Researcher: The binder covers a patch of loops, strand residues and a little helix on a bacterial blue (type 1) copper domain-containing protein. The surface is rich in methionine, with small, polar and charged residues alongside.

The target sequence is MAYKKRCVLMALVGLWAGPLFAGGDHHHEHGSESSKVGLTVADSEATATIHVNMMDSMRYEFSPEPNFKSGDVVTFVITNKGKMLHEFSIGDEKEQISHRKMMQKMPDMVHEDGNTVSLQPGESKSLTWKFTGDSEVVFACNVPGHFEAGMVHRVTLNHK

The starting design, a 64-residue minibinder, is MSLEEALKKYKDDEITPEQLIVVLRKAYEKSPEEFRRIKEKFRDKLPPKKMELVDTFEEEERSE

Backbone model:
Amino acid sequence: MAYKKRCVLMALVGLWAGPLFAGGDHHHEHGSESSKVGLTVADSEATATIHVNMMDSMRYEFSPEPNFKSGDVVTFVITNKGKMLHEFSIGDEKEQISHRKMMQKMPDMVHEDGNTVSLQPGESKSLTWKFTGDSEVVFACNVPGHFEAGMVHRVTLNHK
Amino acid sequence: MSLEEALKKYKDDEITPEQLIVVLRKAYEKSPEEFRRIKEKFRDKLPPKKMELVDTFEEEERSE
């Protein structure tokens, strides 16, 4: 009787009038996939598009190079150019460490949250992200071994 | 681990592709010329599929 895994259902507070006990200031709706570095938003809110190639040399190739500030909304169009499974995950350092540990414990589980896409060879997917906060943004592949092999890109948000 | 030792182990499935990439990068950074020499020494010793990873690595590193 050890099967206690639950699907984490989004606990949206303020679906409508919102319970007052939540104390939320949910004037702006946000998804349950939020992090210290942002959240997913509708594609129509994007003002920039960045293409990302994922490669078996354990590198991301960005076109154009990421250069953004807090509040920017970017659609990432990600393509796996390689022959291995790869992931494009957005988070701060602590979030990426937690995700990587989970992937190592459950290597058979494909993990896609609002901040993460996994792509088989040749696949393309998109992810639209609104950057928030002032933490360093980490883009990483957390397929076991890939981060350690260098599949990570770090970006600091521009000031002003 | 030397590049030659890593390639021998990779041939025999004693290390993963991810572990090989770490060694490939370190070797390439130290000397791309020596990397290429050793890579060509192993061309006929690795199965074509395994050799493809090593060739792709160099190709991607050179374009960077």
């Amino acid at each position: 009787m050890a099967y206690k895994k639950r699907c984490v259902l989004m606990a949206l507070v303020g679906l409508w009038a919102g319970p007052l006990f939540a104390g939320g200031d949910h004037h702006h709706e946000h998804g349950s996939e939020s992090s210290k570095v942002g959240l997913t938003v509708a594609d129509s809110e994007a003002t920039a598009t960045i293409h990302v190639n994922m490669m078996d040399s354990m590198r991301y190739e960005f076109s154009p190079e990421p250069n953004f500030k807090s509040g920017d909304v970017v659609t990432f169009v990600i393509t796996n150019k390689g022959k291995m499974l790869h992931e494009f995950s957005i988070g701060d350092e602590k979030e990426q460490i937690s995700h990587r540990k989970m992937m190592q414990k459950m290597p058979d589980m494909v993990h896609e949250d609002g901040n993460t896409v996994s792509l088989q060879p040749g696949e393309s997917k998109s992810l639209t992200w609104k950057f928030t906060g002032d933490s360093e943004v980490v883009f990483a592949c957390n397929v076991p071994g890939h981060f350690e092999a260098g599949m990570v890109h770090r970006v600091t948000l521009n000031h002003k | 681990m030397s590049l030659e030792e890593a390639l021998k182990k990779y041939k025999d499935d004693e290390i993963t592709p991810e572990q090989l990439i770490v060694v490939l990068r370190k070797a390439y950074e130290k000397s791309p010329e020596e990397f290429r020499r050793i890579k060509e020494k192993f061309r006929d010793k690795l199965p074509p599929k395994k050799m493809e990873l090593v060739d792709t690595f160099e190709e991607e590193e050179r374009s960077e």

Modeller: Its second and fourth helices make most of the contacts. Every structure here is computed, and each swap's effect comes from comparing predicted interfaces rather than from measurement.

Researcher: The binder's E18, in helix 2, rests against target G145 and H146 and hydrogen-bonds to that histidine. True or false: the E18->F mutant is predicted to outperform the starting design.

Modeller: False, it is predicted to underperform badly. No reliable binding arrangement emerges, perhaps because a broad, rigid ring fits poorly against this part of the target. E18 stays.

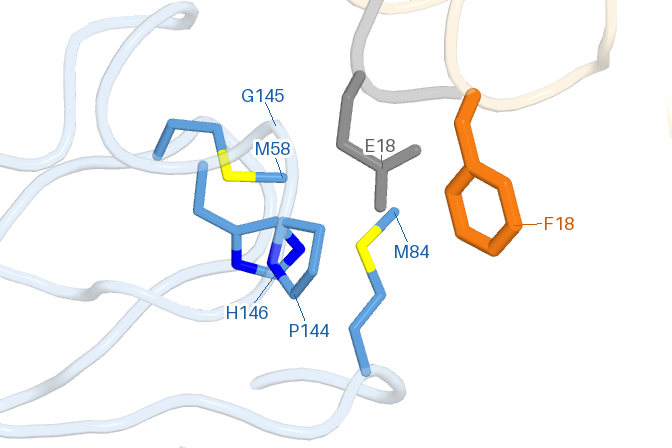
E18->F is laid onto the earlier pose near target M58, G145 and H146, with the old side chain gray, the new one orange and target residues blue. Throughout, dashed lines are the polar contacts of just the one model drawn; the text goes by what most predictions agree on, which may be fewer bonds.

Researcher: Binder V22 lies against target A149. Can V22->K be regarded as beneficial for predicted binding?

Modeller: No, it is detrimental, and the binder's placement becomes uncertain. A long, charged lysine is probably a poor partner for alanine's methyl group, so valine remains.

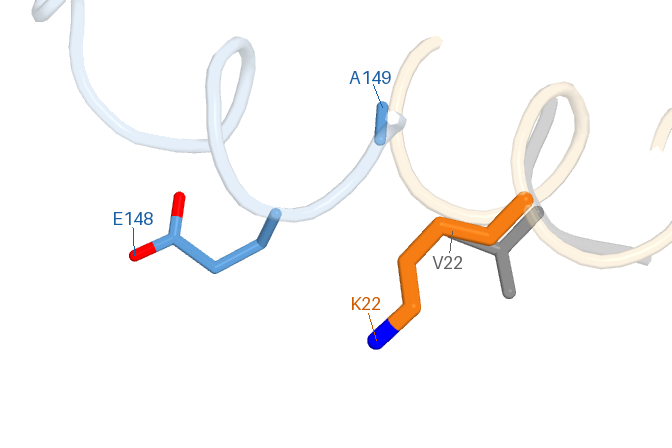
V22->K is shown with target E148 and A149.

Researcher: Binder I21 touches target S57 and M58, while L53, in helix 4, touches target M84. Does I21->V with L53->F improve modelled binding, or is it a liability?

Modeller: It improves it, and this mutant becomes the parent sequence, the one further swaps build on. V21 keeps the M58 contact, and F53 grazes target D56 and M84. Binder R25 now leans on target R59, while binder E52 stops packing against target K83. The helices may settle together better, but neither swap can be credited separately.

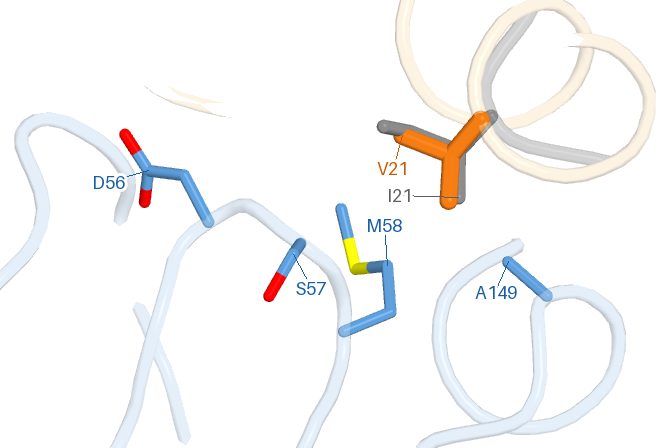
I21->V is shown with target D56, S57, M58 and A149.

Researcher: Binder E18 now touches target M84 as well as G145 and H146, and binder E61 forms a salt bridge with target R59. True or false: E18->A with E61->I is expected to outperform the parent sequence.

Modeller: True, and both carry forward. A18 brushes target M58, G145, H146 and A149, while I61 has no lasting contact. Binder P17 and F53 settle against M84 and V21 against S57, though R25 loses its hydrogen bond to the target's A149 backbone. Removing a charge from largely nonpolar surroundings at position 18 may help, but the two swaps' effects cannot be separated.

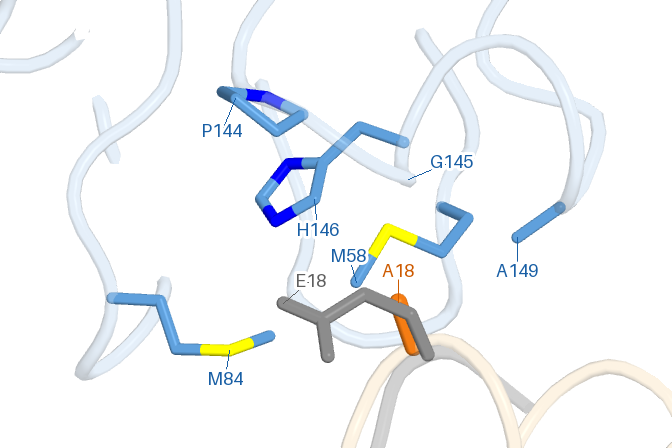
E18->A is shown with target M58, G145, H146 and A149.

Researcher: Binder R25, in helix 2, hydrogen-bonds to the backbone of target S57 and lies against target R59 despite their like charges. Do the predictions make R25->Y beneficial?

Modeller: No, it is strongly detrimental, with no dependable docking. Tyrosine presumably cannot reproduce arginine's bond to the backbone, and the swap is dropped.

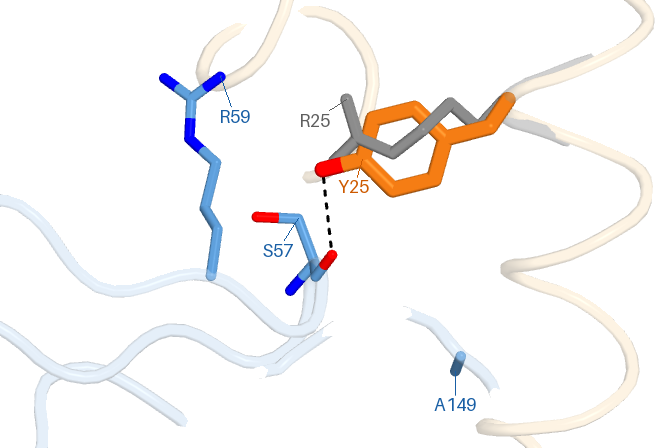
R25->Y is shown with target S57, R59 and A149.

Researcher: R25->K keeps the positive charge beside target S57 and R59. Does it improve predicted binding, or is it a liability?

Modeller: It's a major liability, leaving the complex poorly defined. Charge alone seems insufficient: lysine lacks arginine's flat guanidinium group, which offers several hydrogen-bond donors and can stack on another arginine. R25 stays.

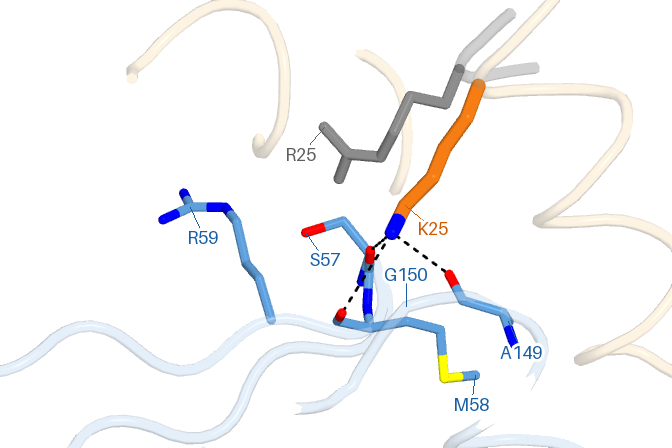
R25->K is shown with target S57, M58, R59 and A149.

Researcher: Binder K49, in helix 4, has no persistent contact with the target. True or false: K49->E is predicted to bind better than the parent sequence.

Modeller: True, and it is kept. E49 makes no persistent contact either, so the contacts don't explain the gain.

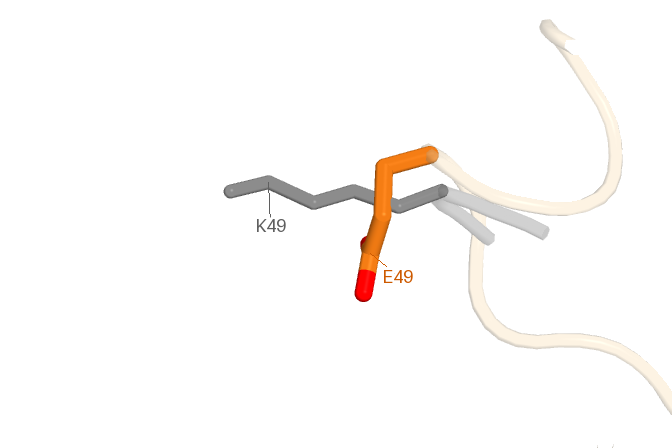
K49->E is shown with no target residue close enough to draw.

Researcher: Binder E52 forms a salt bridge with target K83, and the binder's terminal E64 lightly touches target S57 and R59. Can E52->M with E64->D be considered beneficial in the predictions?

Modeller: No, the pair is very detrimental and is discarded. The binder finds no convincing position. Methionine cannot keep the salt bridge and aspartate has less reach than glutamate, so either could be responsible.

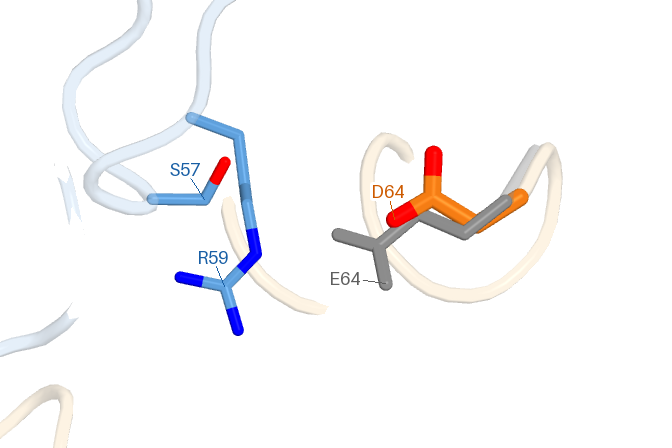
E64->D is laid onto the earlier pose beside target S57 and R59.

Researcher: R25->I with E64->V replaces the arginine bonded to target S57 and the glutamate skimming S57 and R59. Is that an expected improvement or a liability?

Modeller: A severe liability, with no trustworthy complex, so the parent sequence stands. Neither new side chain can form hydrogen bonds, which probably suits these polar target residues poorly, though each one's share is unclear.

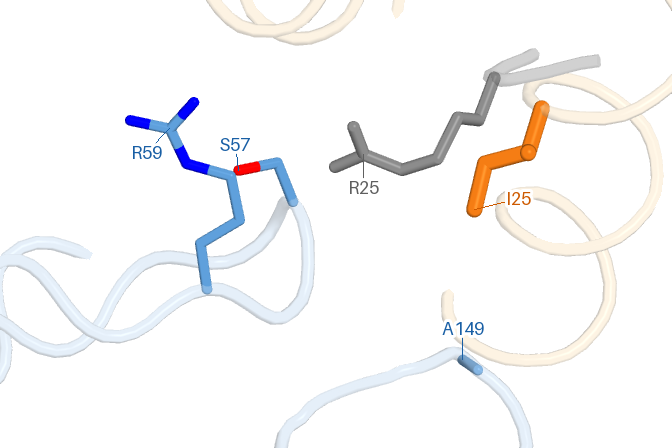
R25->I is shown with target S57, R59 and A149.

Researcher: E64->W changes only that terminal residue, with its light touch on target S57 and R59. True or false: this mutant would beat the parent sequence in computed binding.

Modeller: False, it would fall far short, so E64 remains. W64 lies against R59, binder A18 gains contact with target M58, and R25 regains its bond to the A149 backbone. However, R25 no longer rests on R59, and binder E60 loses its hydrogen bond to the S57 backbone. The bulky ring may disturb a polar network worth more than the added contacts.

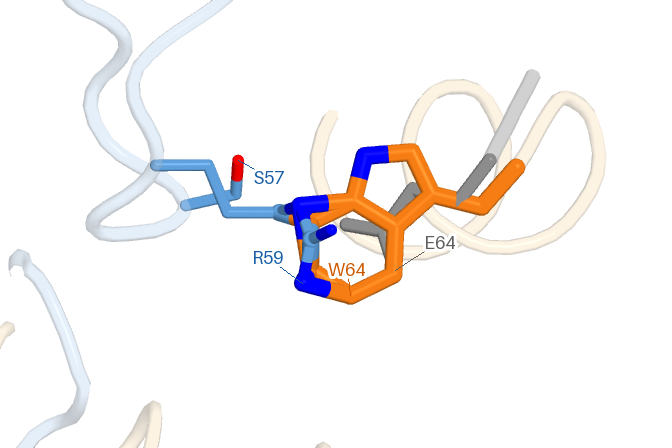
E64->W is shown with target S57 and R59.

Researcher: Binder A18 sits against target G145 in the parent sequence. Can A18->M be regarded as beneficial for modelled engagement?

Modeller: No, it is highly detrimental and is not kept. The binding arrangement is unresolved. Methionine's long, unbranched chain may be the wrong shape for this spot.

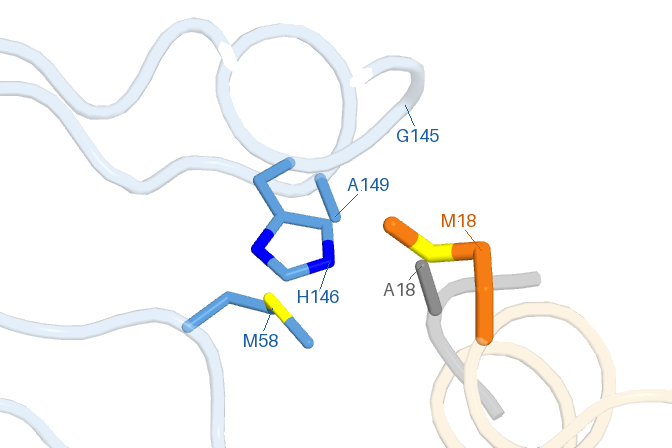
A18->M is shown with target M58, G145, H146 and A149.

Researcher: Does A18->L, at that same contact with target G145, improve predicted binding, or is it a liability?

Modeller: It improves it and joins the parent sequence. L18 nestles against target M58, G145 and H146, although binder V21 loses its contact with M58 and V22 its contact with A149. Leucine is similar in size to methionine, so its shorter, branched shape probably makes the difference.

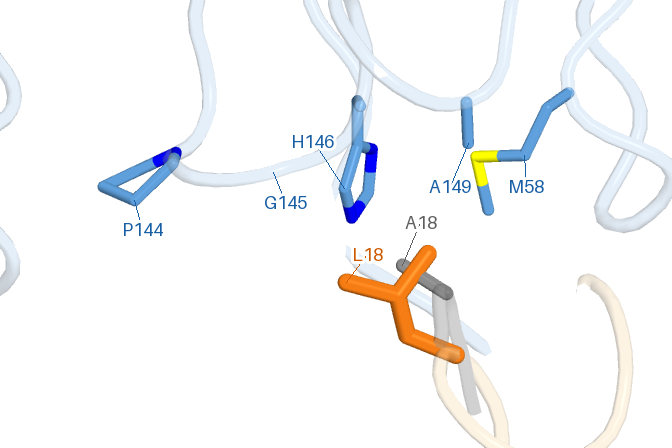
A18->L is shown with target M58, G145 and H146.

Researcher: L18->V with R25->A alters both the leucine on target M58, G145 and H146 and the arginine on target S57 and R59. True or false: the mutant is predicted to outperform the parent sequence.

Modeller: False, it underperforms by a wide margin and is set aside. V18 keeps G145 and H146 but misses M58, while A25 only grazes R59 and lacks the S57 bond. Binder V21 and V22 recover their contacts with M58 and A149. The earlier swaps at position 25 make the lost arginine a likely cause, though V18 may contribute.

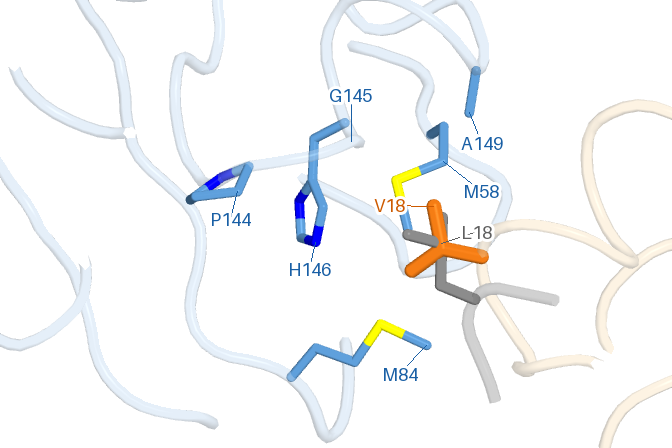
L18->V is shown with target M58, G145, H146 and A149.

Researcher: Binder F53 rests on target D56 and M84, and R25 still meets S57 and R59. Can R25->E with F53->L be called beneficial for predicted binding?

Modeller: No, it is sharply detrimental, with no credible placement, and neither swap is retained. Glutamate might attract R59, but it cannot donate a hydrogen bond to a backbone carbonyl. Earlier designs dock with L53, so I suspect R25->E more, without a mutant that isolates it.

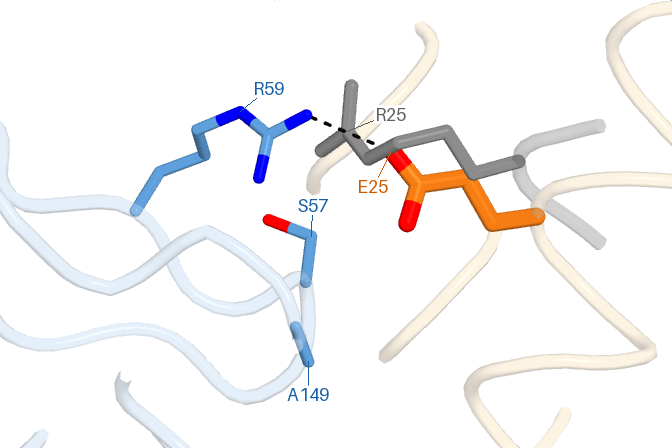
R25->E is shown with target S57, R59 and A149.

Researcher: Binder P17 touches target M84, next to L18 on M58, G145 and H146. Does P17->M with L18->A improve computed binding, or is it a liability?

Modeller: It's a large liability, so the parent sequence is unchanged. M17 still touches M84, but A18 reaches only G145, while V21 and V22 regain M58 and A149. Undoing the leucine gain probably explains part of the loss, and replacing the rigid proline may add to it.

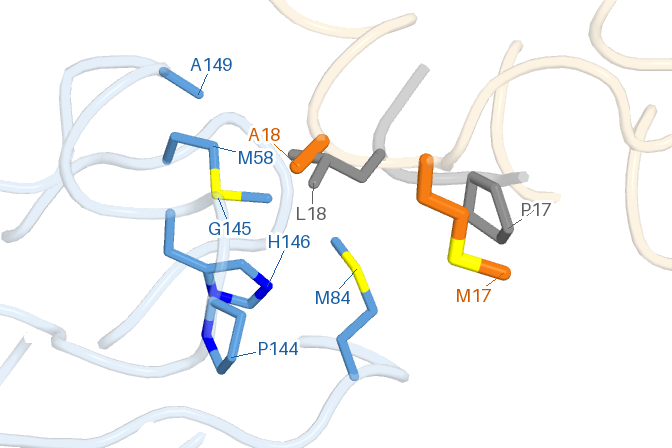
L18->A and P17->M are shown with target M58, M84, G145 and H146.

Researcher: Binder V21 lies against target S57, and E64 now forms a salt bridge with target R59. True or false: V21->S with E64->D is expected to outperform the parent sequence.

Modeller: False, it is expected to do far worse, and it is dropped. No clear bound arrangement appears. Serine gives up nonpolar surface and aspartate may not reach R59 well, but their effects cannot be told apart.

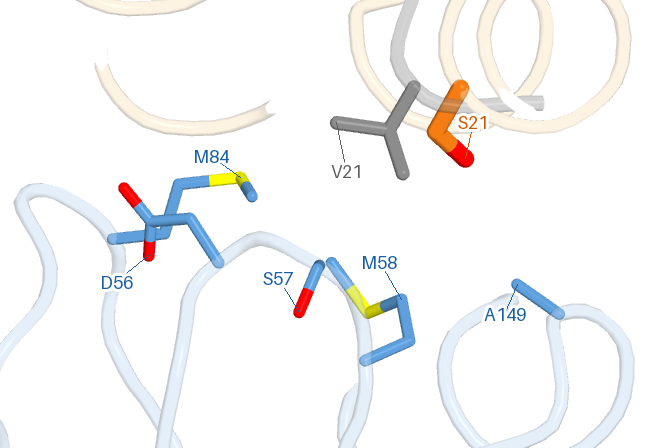
V21->S is shown with target D56, S57 and M58.

Researcher: Which design comes out best overall?

Modeller: The one carrying E18->L, I21->V, K49->E, L53->F and E61->I. It is predicted to bind far better than the start, with a confidently modelled interface.

Its sequence is MSLEEALKKYKDDEITPLQLVVVLRKAYEKSPEEFRRIKEKFRDKLPPEKMEFVDTFEEEIRSE

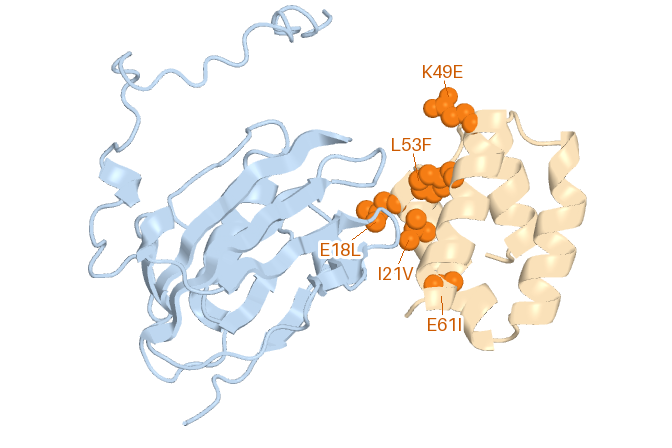
The whole final complex has the target in pale blue, the binder in pale orange and side chains that differ from the start as orange spheres.

Researcher: What does this target want from a binder?

Modeller: On helix 2, the predictions favor arginine at 25, bonding to the target's S57 backbone and lying against R59, and leucine at 18, fitted against target M58, G145 and H146. Compact nonpolar residues accompany them: P17 on target M84, V21 on S57, and valine rather than lysine at 22.

On helix 4, the favored design sets F53 against target D56 and M84, F57 against S57, and E60 against M55 with hydrogen bonds to S57, while the terminal E64 pairs with R59. The case for F57 and E60 rests on contacts alone, and V21, F53 and I61 all arrive in paired swaps. Glutamate is preferred to lysine at 49 for no evident structural reason.

The predictions argue against replacing R25, even with lysine, against phenylalanine or methionine at 18, and against tryptophan at 64. They favor nonpolar side chains of the right shape beside the target's methionines, with the polar network around S57 and R59 kept intact.